The target was the Cupin 2 conserved barrel domain-containing protein from Mycoplasmopsis columbina.

Target sequence: MNREQNVFNKIKNIFSFRWRELNKNKEIFQNVCQNSKFKAELIYSNSVSSDWLTNHDYEYVFLLKGKAYLSDMNNNLILMKKGDILAIEKSGQHKIIKTSRKTIWLAIHFQNKGEIYE

Starting minibinder sequence: MYDAFAEFQRDGGSEPVLEAIADNPNGEEWFDEYMEMYLDDLRAAIAEAEDPEERRQLERAEERVKREQRRARRRIVRRGRERAREERRRRQ

Predicted complex (target, then binder):
């Protein structure tokens, strides 16, 4: 195929997700793009609560739809709403206390710590 | 039998969660958003219930959660006001 004829590749529309296929307290993970240095994945969550999670890599989480409450090991509580971005440290322990019924996250994982711009 | 009120008491209405929310400067907003997630679950369960008796039980559970929501919210507001007054005194 001649790539010079079409440089665009529309992957998906995240708001077309079929929520009927996702049961309460379940998540679906979908890879978007990855290489040896990073991984970008979409996460669809339906009223999820989790056990403690430990990150292998640095993670930036974008809340694209819905709401979520998260906690770290020191009882620091944070509410994420649509549009919020959270950076989670490598090896940081956290858990999901509760997500809304239709919650969409974009998680980007990096092996090396990134420079954060506010 | 799905006991929505017991789930709320265990997860959302628990003292540690309410305390963490109350410690936040935006505690009222956080509390309202947090409670809405549980109420949304209850409303979905009510809409999906096919057994009229089950639906009535779920509706009663929703009213119990709303009563606890109102009580807990007053605590959140009071705690936030007390914290704000204490902070102002320390700065003066």
């Amino acid at each position: 195929m001649n790539r010079e004829q079409n440089v665009f590749n529309k992957i998906k529309n995240i708001f077309s997700f079929r929520w009927r296929e996702l049961n309460k307290n379940k998540e679906i993970f979908q890879n978007v793009c990855q290489n040896s240095k990073f991984k970008a994945e979409l996460i669809y969550s339906n009223s999820v609560s989790s056990d403690w999670l430990t990150n292998h890599d640095y993670e930036y989480v974008f809340l694209l739809k819905g709401k979520a409450y998260l906690s770290d090991m020191n009882n620091n509580l944070i509410l994420m709403k649509k549009g919020d971005i959270l950076a989670i440290e490598k090896s940081g322990q956290h858990k999901i206390i509760k997500t809304s019924r239709k919650t969409i996250w974009l998680a980007i994982h990096f092996q090396n710590k990134g420079e954060i711009y506010e | 039998m799905y006991d929505a009120f017991a789930e709320f008491q265990r997860d959302g209405g628990s003292e540690p969660v309410l305390e963490a929310i109350a410690d936040n400067p935006n505690g009222e907003e956080w509390f309202d958003e947090y409670m809405e997630m549980y109420l949304d679950d209850l409303r979905a369960a009510i809409a999906e219930a096919e057994d009229p008796e089950e639906r009535r039980q779920l509706e009663r559970a929703e009213e119990r959660v709303k009563r606890e929501q109102r009580r807990a919210r007053r605590r959140i507001v009071r705690r936030g006001r007390e914290r704000a007054r204490e902070e102002r005194r320390r700065r003066q």

All structures and binding effects described here were predicted by a model, and none was measured in an experiment.

## Round 1: Glu62Leu and Ile76Val

The first round combined Glu62Leu and Ile76Val in the binder's fourth helix, where neither original residue made steady contact with the target. The variant was expected to be a stronger binder than the starting design and became the parent sequence. The new residues also lacked steady contacts, so the interface did not explain the gain, and neither substitution could be credited alone.

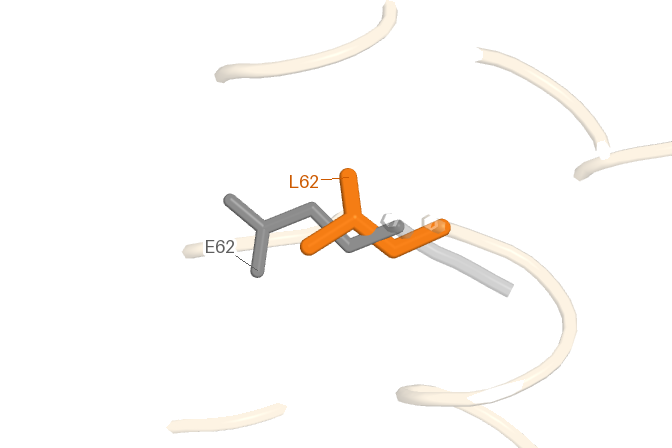
Glu62Leu, with the old side chain in gray and the new in orange; target residues, blue in close-ups, were too distant to draw. Dashes in these pictures mark polar contacts in a single prediction; the text goes by what most predictions agree on, which may be fewer bonds.

## Round 2: Ile21His

Ile21His altered a helix 2 residue that rested against target Leu77. By the model, the variant was less likely to bind, and Ile21 was kept. No reliable bound arrangement emerged. A polar imidazole ring was probably a poorer partner for the target's leucine than the aliphatic side chain it replaced.

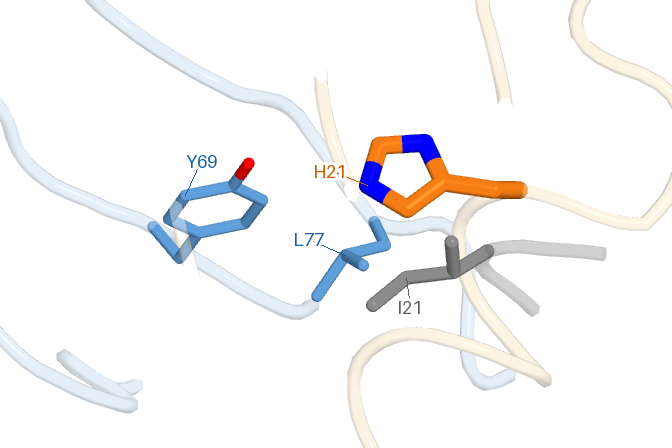
Ile21His beside target Tyr69 and Leu77, with the variant superimposed on the parent's pose.

## Round 3: Glu36Lys

Glu36Lys reversed the charge of a helix 3 residue that only grazed target Lys67. A weaker binder was expected, and the substitution was dropped. Lys36 placed a positive charge near that target lysine, suggesting repulsion. Elsewhere, binder Asp41 gained contact with target Ser100 and Arg101, but binder Glu29 lost its salt bridge to target Lys81, and binder Trp30 and Tyr38 parted from target Leu79 and Lys98, respectively.

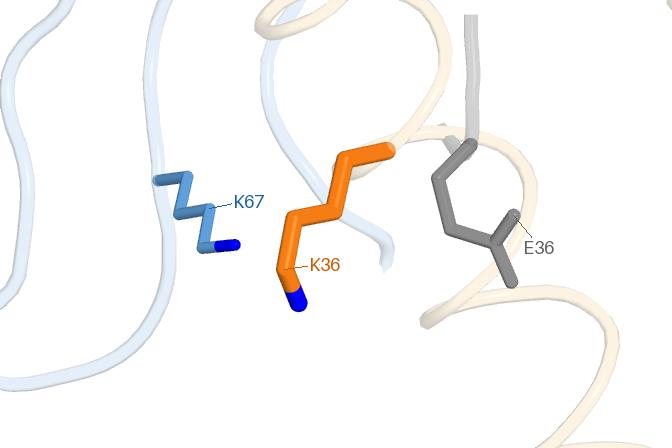
Glu36Lys and target Lys67.

## Round 4: Asp41Trp

In helix 3, Asp41Trp replaced a residue that formed a hydrogen bond with target Ser47 and a salt bridge with target Lys98. The model judged binding less likely, so the parent sequence stood. The variant could not be placed on the target with confidence. This polar site appeared to suit a small carboxylate, whose charge pairing a bulky, neutral indole could not reproduce.

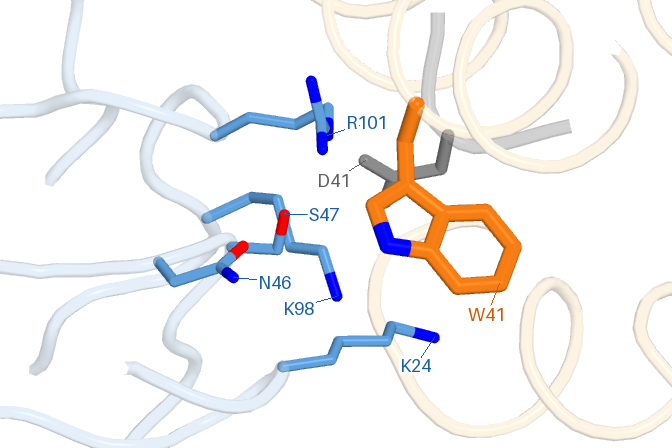
Asp41Trp among target Lys24, Asn46, Ser47, Lys98 and Arg101.

## Round 5: Glu36Asp

Glu36Asp shortened the binder side chain lying at the edge of contact with target Lys67. Predicted binding was essentially unchanged, and Glu36 stayed. Aspartate brushed the lysine just as lightly. Taken with Glu36Lys, this suggested that charge mattered more than length at this position.

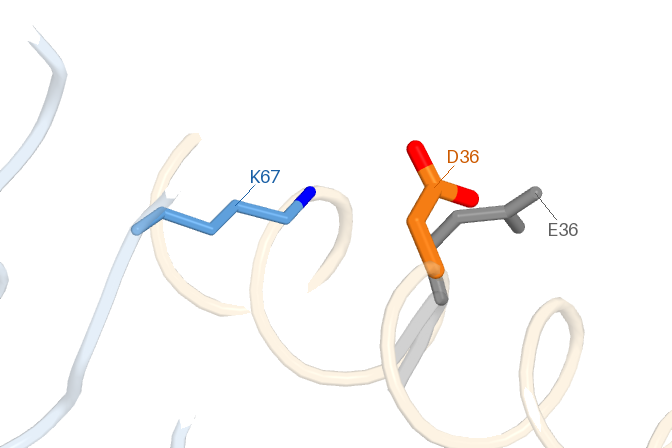
Glu36Asp and target Lys67.

## Round 6: Glu7Trp and Trp30Leu

This round paired Glu7Trp in helix 1 with Trp30Leu in helix 3. Glu7 had formed salt bridges with target Lys24 and Lys98, while Trp30 had lain across target Tyr69, Leu77, Ile78 and Leu79, with a backbone hydrogen bond to Tyr69.

The variant was expected to be a weaker binder and was set aside. Its position on the target was uncertain. Losing the negative charge, shrinking the broad nonpolar contact, or both could have been responsible.

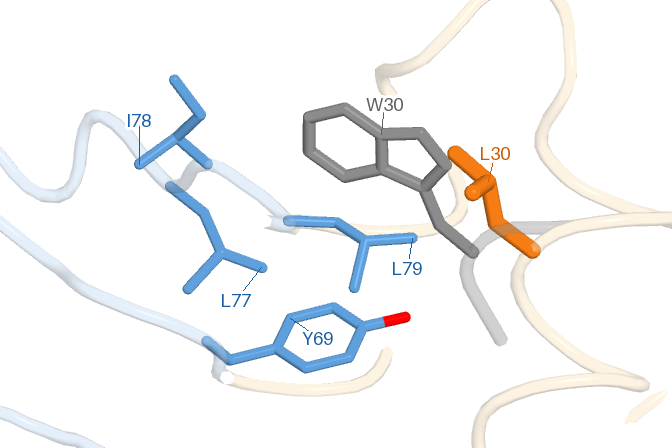
Trp30Leu with target Tyr69, Leu77, Ile78 and Leu79, the variant overlaid on the parent's pose.

## Round 7: Tyr34Leu

Tyr34Leu changed a helix 3 residue that touched target Tyr69 and Ile97 and made a backbone hydrogen bond to Tyr69. The resulting design was far more likely to bind, by the model, and became the parent sequence.

Leu34 preserved both the hydrogen bond and the packing with target Tyr69, but met target Lys98 in place of Ile97. Binder Asp11 also gained a hydrogen bond to target Ser49, and binder Asp41 a salt bridge to target Lys24. The smaller leucine may have let the helices settle more favorably against the target, bringing these polar groups within reach.

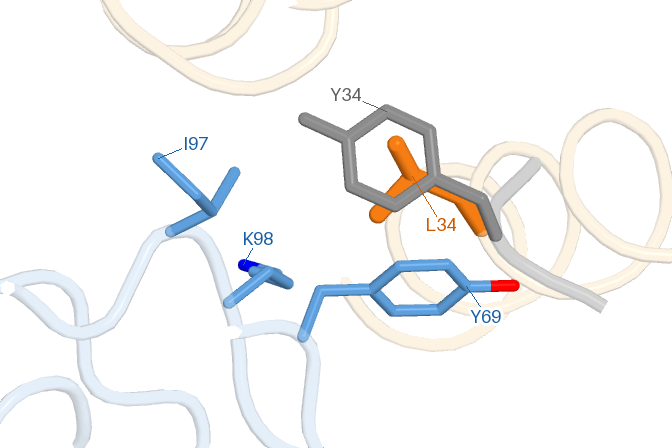
Tyr34Leu with target Tyr69, Ile97 and Lys98.

## Round 8: Pro16Leu

Pro16Leu removed a helix 2 proline whose backbone formed a hydrogen bond with target Asn75. The prediction was for a weaker binder, and proline was retained. Leu16 leaned against the asparagine without that bond. Proline restricts backbone rotation, and it may have held the local geometry that the bond required.

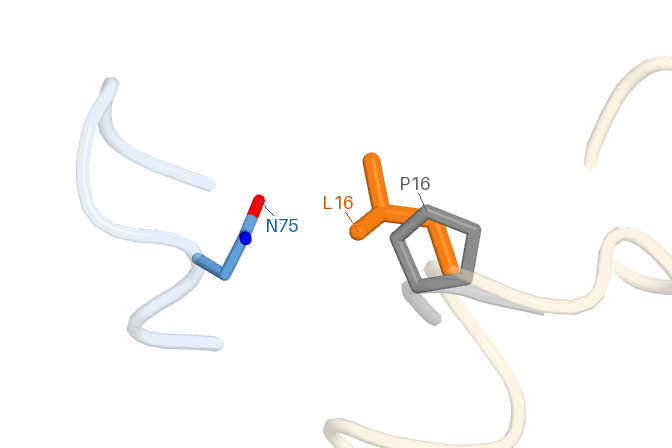
Pro16Leu next to target Asn75.

## Round 9: Met1Pro

At the binder's amino terminus, Met1Pro replaced a loop residue with no lasting target contact. The model found this variant more likely to bind, and it was carried forward as the parent sequence. Pro1 made no lasting contact either, leaving the improvement without a direct explanation at the interface.

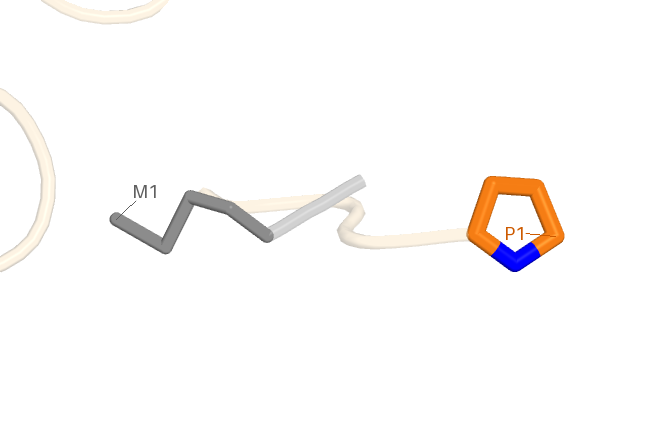
Met1Pro, with the earlier binder superimposed on the new pose and no target residue near enough to draw.

## Round 10: Tyr2Leu

In the same loop, Tyr2Leu exchanged a residue that lay against target Lys24. A much weaker binder was expected, so Tyr2 remained. Leu2 had no steady hold on the target. An aromatic ring offers a flat face to the long side chain of lysine, and leucine probably lacked the reach or shape to do likewise.

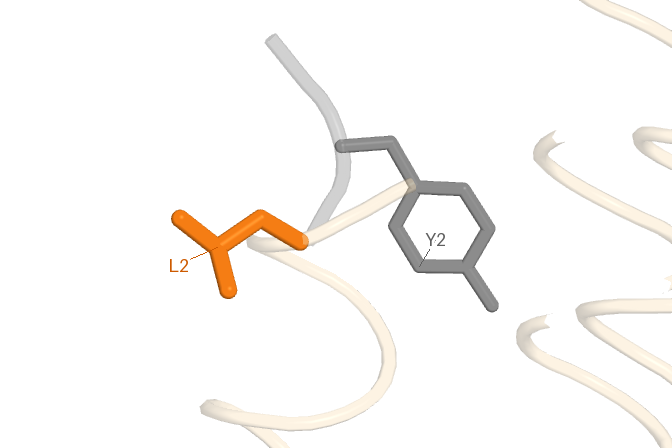
Tyr2Leu, with the earlier binder overlaid on the new pose and no target residue within drawing range.

## Round 11: Asp23Asn

Asp23Asn neutralized a helix 2 residue that had no regular partner on the target. By the model, binding was about as likely as before, and the parent sequence was left alone. Asn23 found no partner either, suggesting that this charge contributed little.

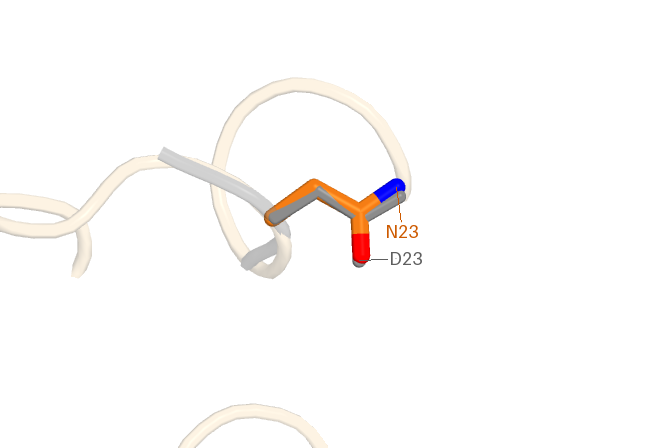
Asp23Asn, with no target residue close enough to show.

## Round 12: Ala20Tyr and Leu34Tyr

Ala20Tyr in helix 2 was combined with the reversion Leu34Tyr. Ala20 had sat against target Leu77, and Leu34 against target Tyr69 and Lys98, with a backbone hydrogen bond to Tyr69. Together the substitutions made binding far less likely, by the model, and neither was kept.

No dependable bound structure was obtained. The reversion plausibly gave up the benefit seen in round 7, and a tyrosine at position 20 may have crowded target Leu77, but their effects were not separated.

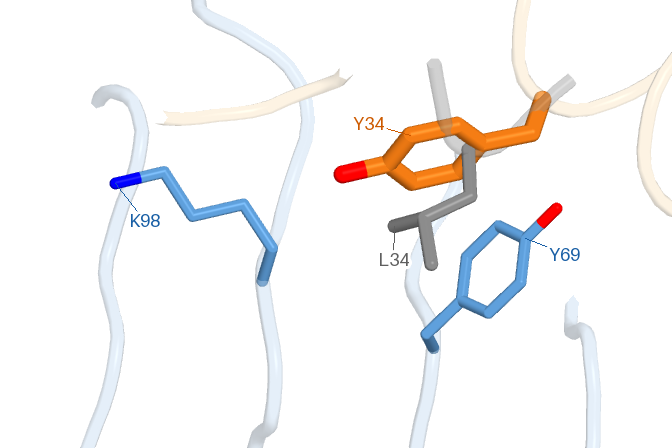
Leu34Tyr with target Tyr69 and Lys98.

## Round 13: Glu33Met and Tyr38Trp

Helix 3 received both Glu33Met and Tyr38Trp. Glu33 had formed a salt bridge with target Lys67, and Tyr38 had rested on target Lys98. This variant was expected to be a much weaker binder and was discarded.

Met33 touched target Leu79 instead of pairing with the lysine, while Trp38 still met target Lys98. Binder Asp11 lost its hydrogen bond to target Ser49, and binder Trp30 its contact with target Ile78. The missing salt bridge was one plausible cause, although the larger ring at position 38 could also have shifted the fit.

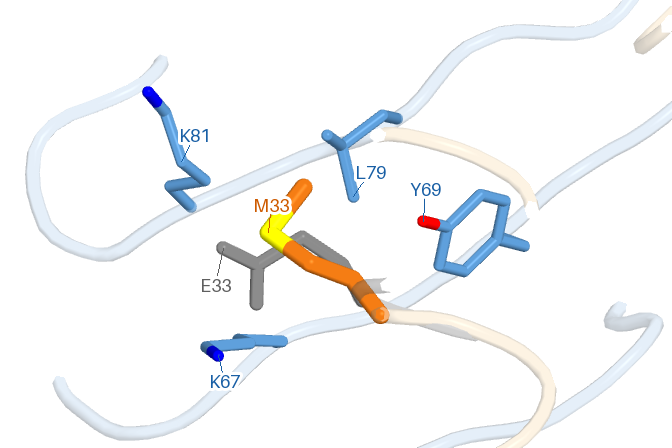
Glu33Met among target Lys67, Tyr69, Leu79 and Lys81.

## Round 14: Glu15Pro

Glu15Pro altered a helix 2 position without persistent target contact. The variant was expected to bind about as well as the parent sequence and was not adopted. Pro15 likewise made no steady contact. Proline often disrupts helices, but its location near the start of this one may have made it tolerable.

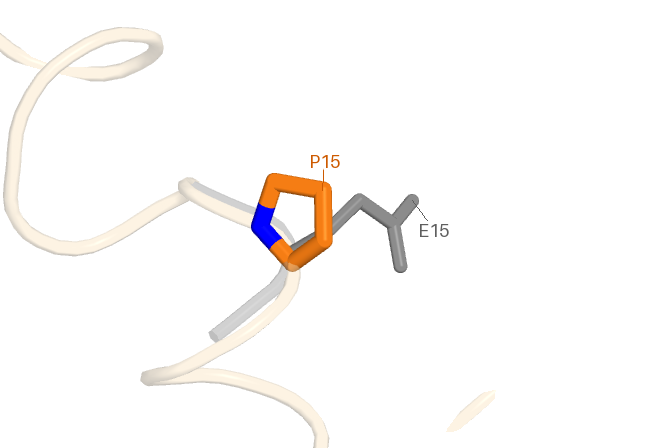
Glu15Pro, with the target too distant to draw.

## Round 15: Gln9Phe and Glu28Ala

Gln9Phe in helix 1 accompanied Glu28Ala in helix 3, and neither original residue consistently touched the target. The model rated the variant far less likely to bind, so both substitutions were rejected.

The new residues made no steady contacts either, yet binder Tyr2 and Glu7 lost their interactions with target Lys24, and binder Trp30 drew away from target Ile78. An indirect change in how the helices sat was possible, though it could not be assigned to either substitution.

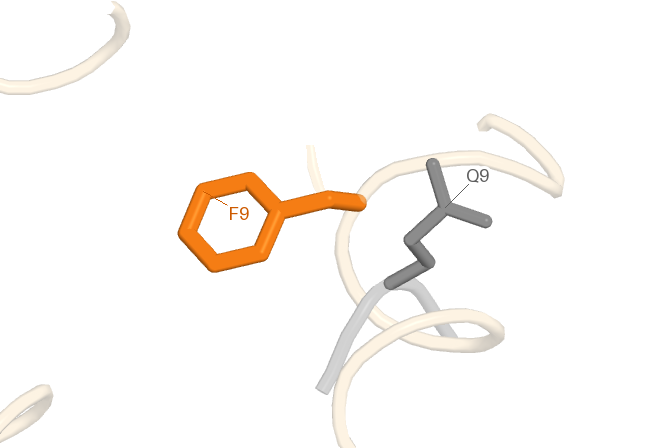
Gln9Phe, with no target residue near enough to appear.

## Round 16: Glu68Ala

In helix 4, Glu68Ala trimmed a side chain that had no stable contact with the target. Expected binding hardly changed, and the parent sequence was retained. The binder's new alanine also stayed clear of the interface, consistent with a minor role for this position.

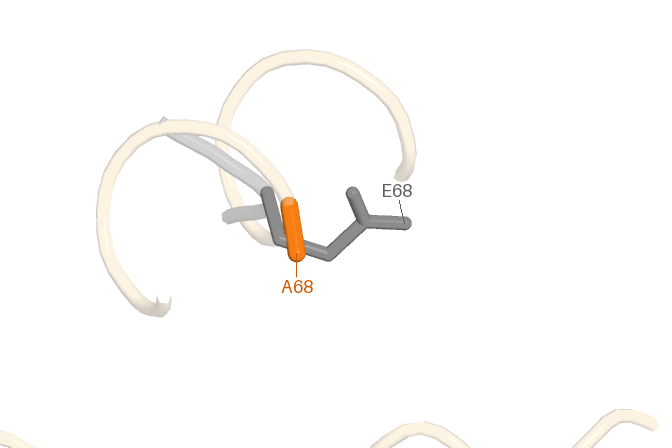
Glu68Ala, with no target residue in drawing range.

## The resulting design

The best design was the parent sequence established in round 9, carrying Met1Pro, Tyr34Leu, Glu62Leu and Ile76Val. It was expected to be a far stronger binder than the starting design, and its interface was predicted with confidence.

Final sequence: PYDAFAEFQRDGGSEPVLEAIADNPNGEEWFDELMEMYLDDLRAAIAEAEDPEERRQLERALERVKREQRRARRRVVRRGRERAREERRRRQ

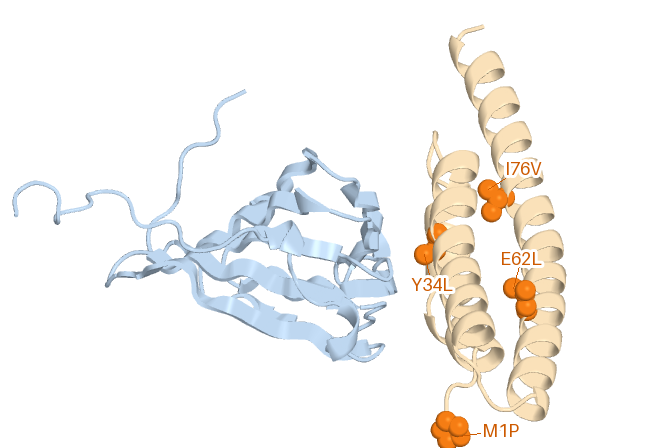
The final complex, with the target in pale blue, the binder in pale orange and side chains differing from the start as orange spheres.

## What the predictions favored

The favored binder covered the target's strands with nonpolar side chains. Its broad Trp30 spanned target Tyr69 and Leu77 through Leu79, its small Ala20 and aliphatic Ile21 met target Leu77, and its Val17 met target Ile97. Binder Leu34 and Met37 both lay against target Tyr69 and Lys98, and leucine in place of tyrosine at position 34 gave the clearest predicted gain.

Around this patch, the predictions favored acidic side chains facing the target's lysines and serines. Binder Glu7 paired with target Lys24 and Lys98, Glu33 with target Lys67, Asp41 with target Lys98 and Ser47, and Asp11 with target Ser49. The model also preferred an aromatic residue at binder position 2 and proline at positions 1 and 16.

The substitutions to avoid, by the model, were histidine at binder position 21, a positive charge at 36, a bulky neutral residue at 41, and leucine at 2 or 16. Evidence against changing positions 7, 20, 30, 33 and 38 came only from paired substitutions. Positions without target contacts were often tolerant, but the pair at 9 and 28 showed that changes there could still sharply reduce predicted binding.